# Fitting a minibinder to a thioredoxin-like fold

A phenylalanine sits on one helix of this target, a thioredoxin-like fold domain-containing protein from Paenibacillaceae. Around it lie valines, acidic side chains, a glutamine and a glycine-proline loop. All structures and outcomes described here were computed, and none was measured in an assay.

Target sequence: MLIEVVTAGPGCSICEKALKAVSQVALEYPQIETQELHVVDQFERLQELGIFSAGAILINRKVEFTSLPSLSKLRERVQDLLNT

Starting minibinder, 94 residues: DEDIKDIKIKYERKVDDDGVVYYRADVKFKDSNGNKYTVHMRMKDGKFYIVLIDENNNRLYRVRFEVSASEREKLFSEDFIRRIIRIMLRIVRR

That phenylalanine is the target's Phe43, which the starting binder met with its fifth strand and second helix. Each variant carried substitutions in the binder and was compared with the reference, the best design up to that point.

## 1. Y61H and L75F

Together, Y61H and L75F brought a large predicted loss in complex formation. The binder's strand residue Tyr61 had hydrogen-bonded to the target's Gln47, while Leu75, on the first helix, rested against the target's Val40. A shorter histidine might miss the glutamine, and phenylalanine might crowd the valine, but the variant could not be placed reliably enough to tell.

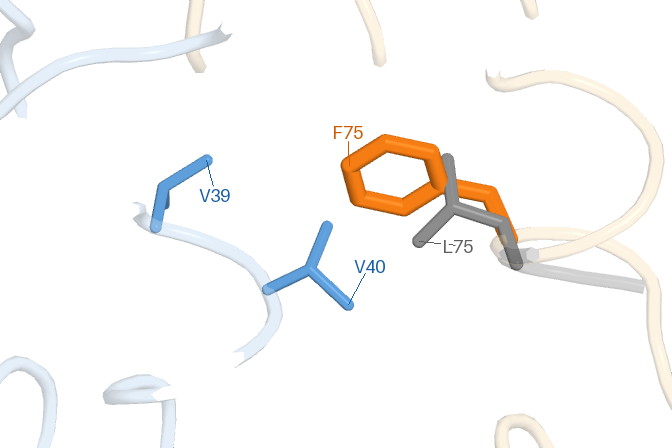
L75F beside the target's Val39 and Val40, with the old side chain gray, the new one orange and target residues blue. Here and below, any dashes link polar atoms that lie close in one sampled model; the text goes by what most predictions agree on, which may be fewer bonds.

## 2. V67A and R83Y

The V67A and R83Y variant was predicted to associate far less readily than the reference. The binder's loop residue Val67 had only grazed the target, but Arg83, on the second helix, had hydrogen-bonded to the backbone of the target's Val40 and Asp41. Tyrosine lacks arginine's charge and multiple donors, which may have mattered, though no dependable complex emerged.

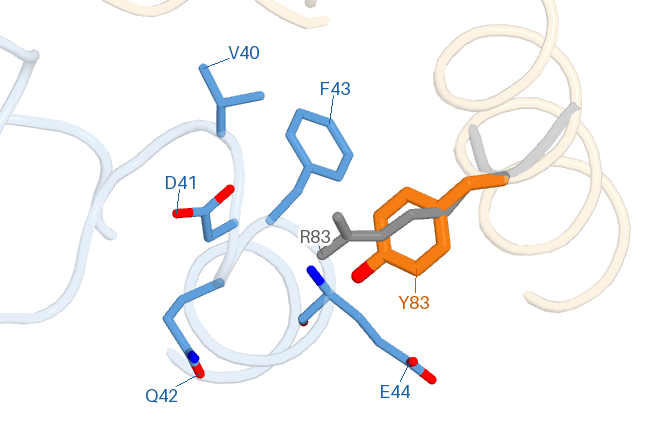
R83Y near the target's Val40 through Glu44, with the variant laid onto the earlier design's pose.

## 3. R64E and E66D

R64E with E66D was computed to stabilize binding, and the pair was carried forward. Both sit on the fifth strand. Position 64 stayed at the fringe of the target's Phe52. Glu66 had been marginal too, but Asp66 made a backbone-to-backbone hydrogen bond with that phenylalanine, lay against the target's Ser53 and Ala54, and hydrogen-bonded to the Ala54 backbone. The shorter acid plausibly let the strand settle closer.

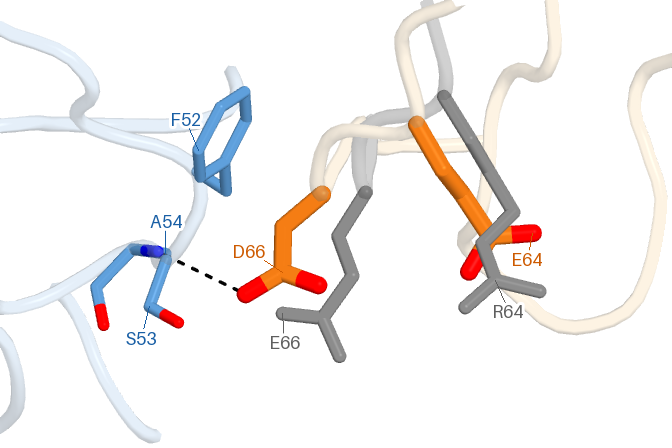
E66D and R64E with the target's Phe52, Ser53 and Ala54.

## 4. R83K and I87H

By prediction, the R83K and I87H variant may well bind about as tightly as the reference, which stayed in place. Lys83 gave up arginine's backbone hydrogen bonds and leaned on the target's Glu44. One helical turn along, His87 kept isoleucine's contacts with the target's Phe43 and Glu44 and also reached Gln47 and Glu48. Gains and losses may have cancelled.

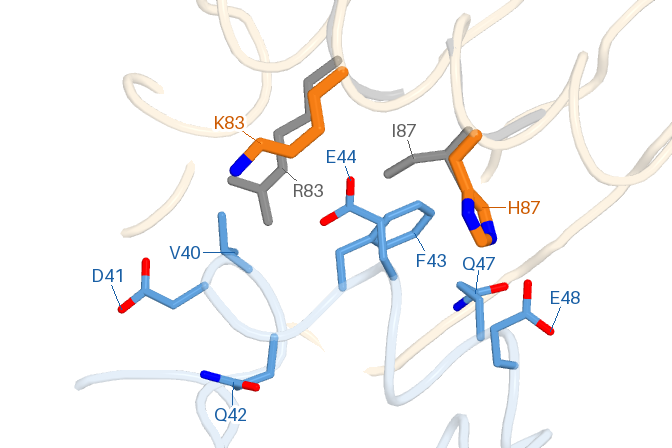
I87H and R83K with the target's Val40 through Glu44, Gln47 and Glu48.

## 5. R90W

R90W was likely a major setback for predicted binding. In the reference, Arg90 on the binder's second helix formed a salt bridge with the target's Glu44. Tryptophan found no lasting contact, suggesting that this acidic patch favors a flexible, positive partner over a bulky ring.

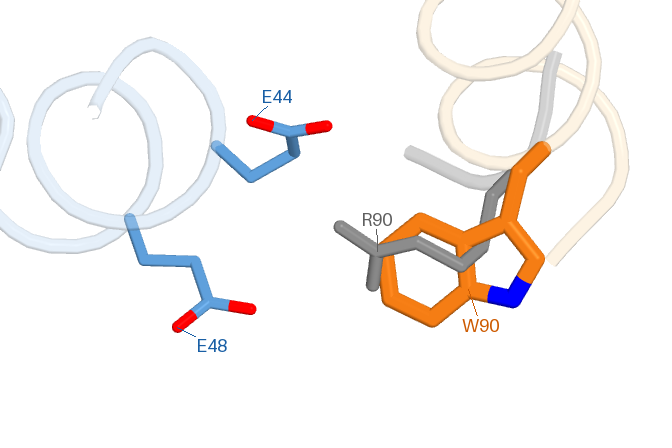
R90W with the target's Glu44 and Glu48.

## 6. F65W and D66A

For F65W with D66A, the modelled consequence was a large loss in complex formation. The binder's Phe65 had nestled among the target's Val39, Phe43 and Phe52, and tryptophan spread further, to Leu46, Ile51 and Ser53. Next door, Ala66 lost the hydrogen bonds made by Asp66. The wider contact did not rescue the pair, though either substitution could have done the damage.

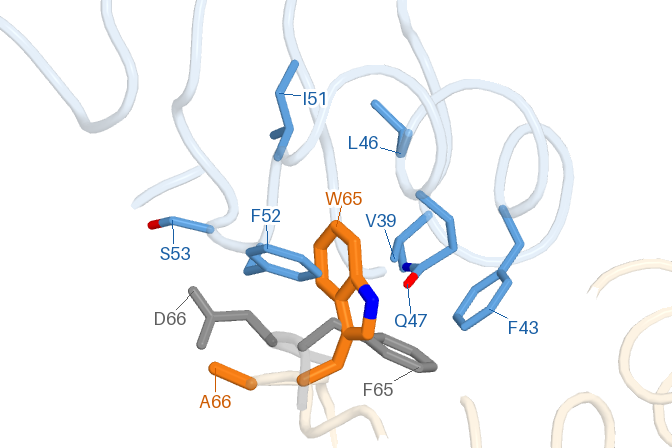
F65W and D66A with target residues including Val39, Phe43, Phe52 and Ser53.

## 7. E64A and D66A

With E64A and D66A, the binder was expected to associate less readily than the reference. Ala64 lost only a faint contact with the target's Phe52. Ala66 again gave up the hold on the target's loop from Phe52 to Ala54, which seems the likelier cost, since a methyl group cannot accept a hydrogen bond.

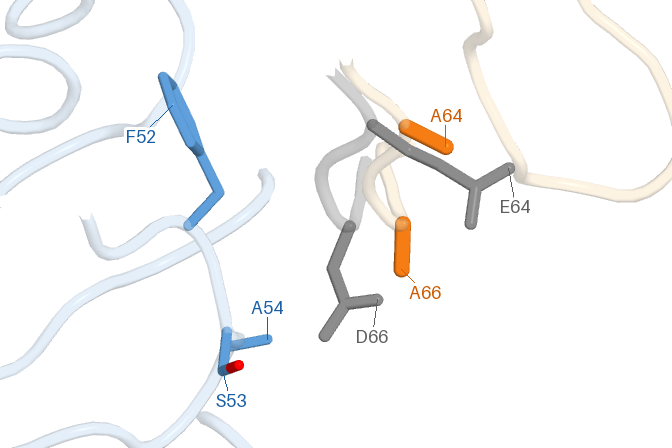
D66A and E64A with the target's Phe52, Ser53 and Ala54.

## 8. S68H

The computed verdict on S68H was neutral for binding, and it was not kept. The binder's loop residue Ser68 had hydrogen-bonded to the backbone of the target's Ala8 and Pro10. Histidine kept bonds to both and extended along Gly11 and Cys12. The main-chain link to Ala8 needs no particular side chain, which may explain the tolerance.

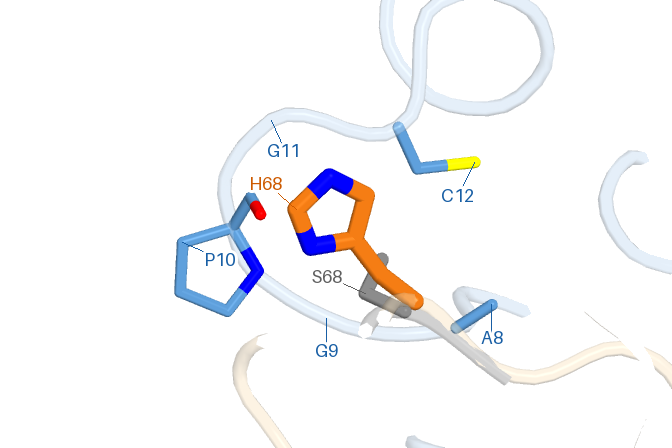
S68H along the target's loop from Ala8 to Cys12.

## 9. I87V

Taken alone, I87V was predicted to bind far more tightly, and this variant became the reference. Valine kept isoleucine's contacts with the target's Phe43 and Glu44 and added Gln47. The binder's Ile50 and Phe80 also closed in on Phe43, so trimming one carbon may have let the binder fit more snugly around that ring. The gain came even though the binder's Tyr61 lost its hydrogen bond to Gln47, and Asp66 its bond to Phe52.

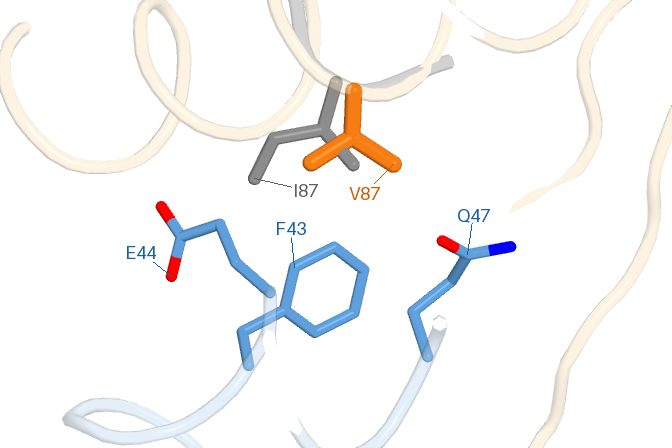
I87V with the target's Phe43, Glu44 and Gln47.

## 10. S70D and F80R

S70D with F80R was likely a severe setback, as the calculation left no credible complex. Ser70, on the binder's first helix, had only brushed the target's Pro10. Phe80, on the second, had covered the target's Val40 and Phe43. A charge against those nonpolar side chains is probably costly, although F80R was never tried alone.

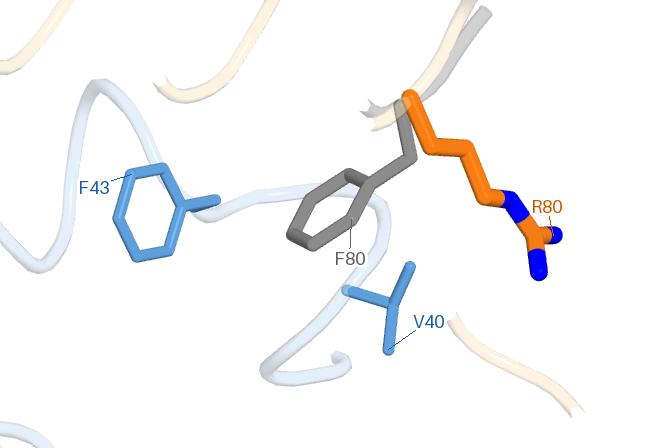
F80R near the target's Val40 and Phe43, with the variant laid onto the earlier design's pose.

## 11. V21T and A69D

V21T and A69D together produced a predicted loss in complex formation. Neither position, on the binder's second strand and first helix respectively, held a steady target contact before or after. The binder's Tyr61 even regained its hydrogen bond to the target's Gln47, so the contacts do not explain the decline.

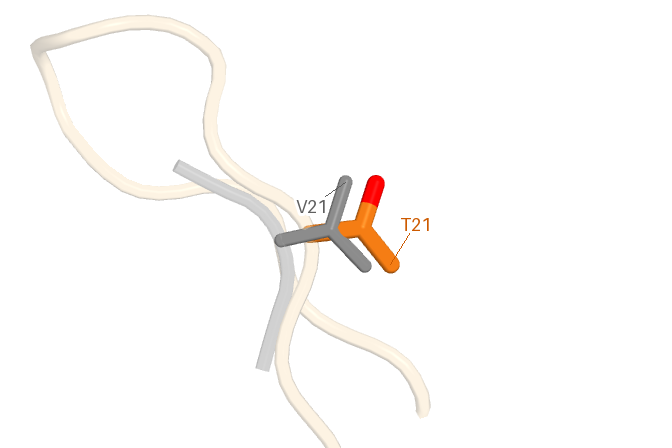
V21T, with no target residue close enough to draw.

## 12. S70F

The S70F variant was modelled as associating far less readily than the reference. Phenylalanine pressed against the target's Pro10, which serine had only skimmed. Elsewhere, the binder's Ile50 left the target's Phe43, and Arg83 lost its bond to the Asp41 backbone. Bulk at this edge may have nudged the binder out of position.

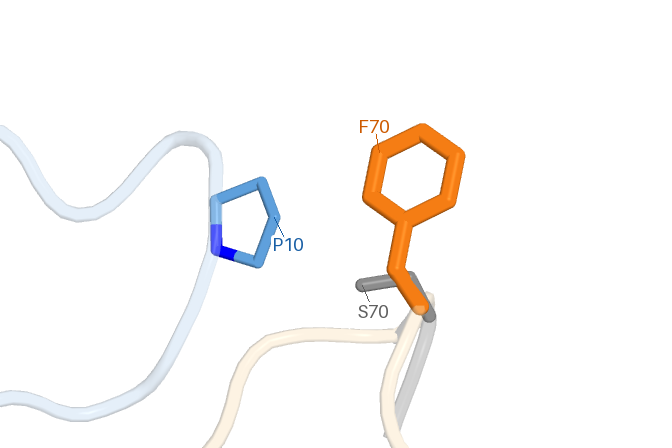
S70F with the target's Pro10.

## 13. V21T and V63T

V21T with V63T was predicted to stabilize binding, and both entered the reference. Thr21 remained out of contact. On the fifth strand, Val63 had touched the target's Phe52, whereas the similarly shaped Thr63, with its hydroxyl, hydrogen-bonded to the target's Gln47. The binder's Tyr61 and Asp66 also recovered their bonds to Gln47 and Phe52. The contacts point to V63T, but no variant isolated it.

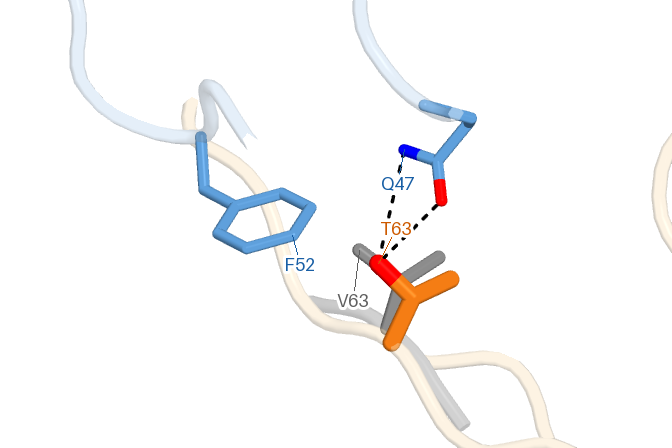
V63T with the target's Gln47 and Phe52.

## 14. I50P

On its own, I50P may well bind far less tightly than the reference, according to the prediction. Ile50, on the binder's fourth strand, had rested on the target's Phe43, and proline lost that contact. Proline also lacks the backbone NH used in strand pairing. A distorted sheet might explain why the binder's Glu71 lost its hydrogen bond to the target's His38 as well.

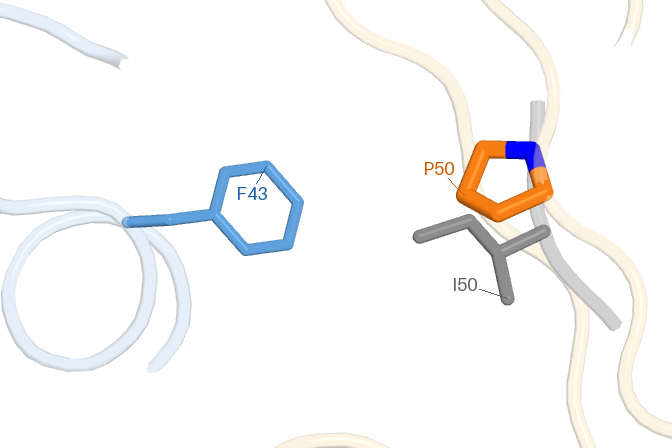
I50P with the target's Phe43.

## 15. D66G and R94K

D66G with R94K was likely a setback for computed binding. Gly66 kept only glancing contacts where aspartate had gripped the target's Phe52 to Ala54 loop, echoing the alanine variants. At the binder's C-terminus, Lys94 lost arginine's faint contact with the target's Glu48, probably the smaller sacrifice.

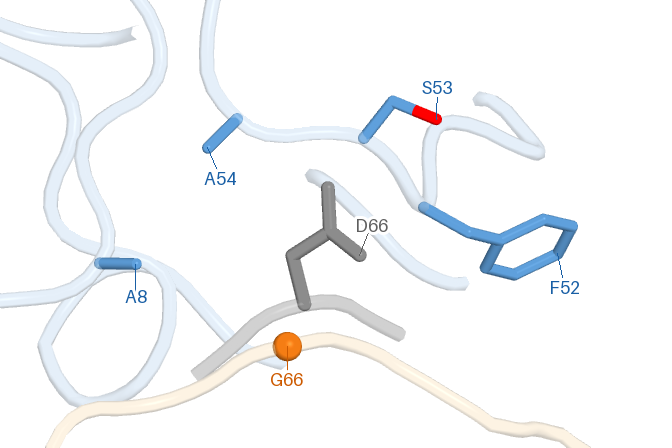
D66G with the target's Ala8, Phe52, Ser53 and Ala54.

## 16. F65M and R83K

The expected consequence of F65M with R83K was a loss in complex formation. Met65 touched the same target residues as phenylalanine (Val39, Phe43 and Phe52), though a flexible chain may fill that space less well. Lys83 lost arginine's hydrogen bond to the target's Val40 backbone and its salt bridge with Glu44. Since R83K also appeared in a neutral pair, it cannot simply take the blame.

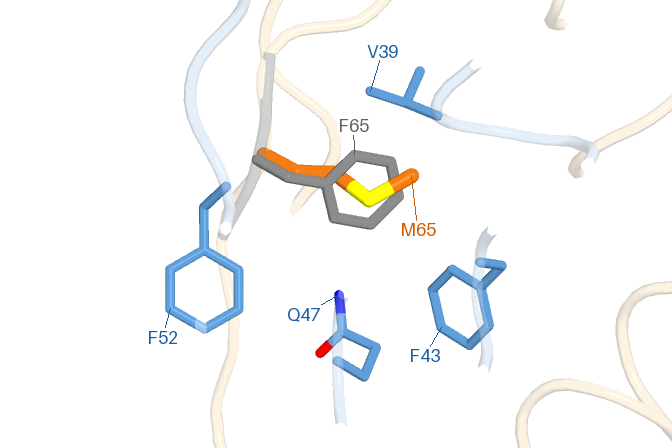
F65M with the target's Val39, Phe43, Gln47 and Phe52.

## 17. E64R

The E64R variant was predicted to associate about as readily as the reference, so Glu64 stayed. Either side chain only skirted the target's Phe52. This indifference to charge suggests that E66D drove the gain in variant 3, although the reversal was tested in a later background.

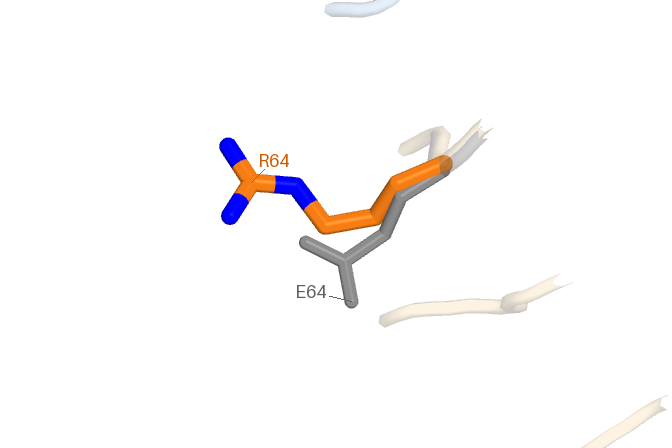
E64R, with no target residue near enough to draw.

## What this target wants

The best design overall was variant 13, carrying V21T, V63T, R64E, E66D and I87V. Its interface was modelled with confidence, and its predicted binding was far better than that of the start.

Final sequence: DEDIKDIKIKYERKVDDDGVTYYRADVKFKDSNGNKYTVHMRMKDGKFYIVLIDENNNRLYRTEFDVSASEREKLFSEDFIRRIIRVMLRIVRR

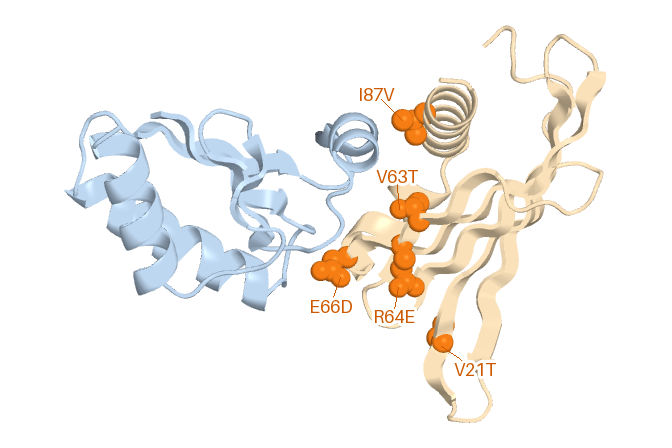
The whole final complex, with the target pale blue, the binder pale orange and side chains that differ from the start as orange spheres.

The predictions favor a close nonpolar fit around the target's Phe43 and Val40, supplied by the binder's Ile50, Phe65, Leu75, Phe80, Ile84 and Val87. The clearest single gain came from the smaller valine at position 87.

Around that core, they favor polar partners on the binder: Asp66 for the target's Phe52 to Ala54 loop, Tyr61 and Thr63 for Gln47, and Arg83 and Arg90 for Glu44 and Glu48. The binder's Ser68 and Glu71 hold the target's Ala8 loop and His38. Position 68 also accepted histidine, and position 64 took either charge.

The predictions disfavor proline at binder position 50, phenylalanine at 70 and tryptophan at 90. Paired substitutions also caution against charge at 80, replacing Phe65, and shrinking Asp66 to alanine or glycine. Larger side chains sometimes touched more of the target, yet none of those variants improved predicted binding.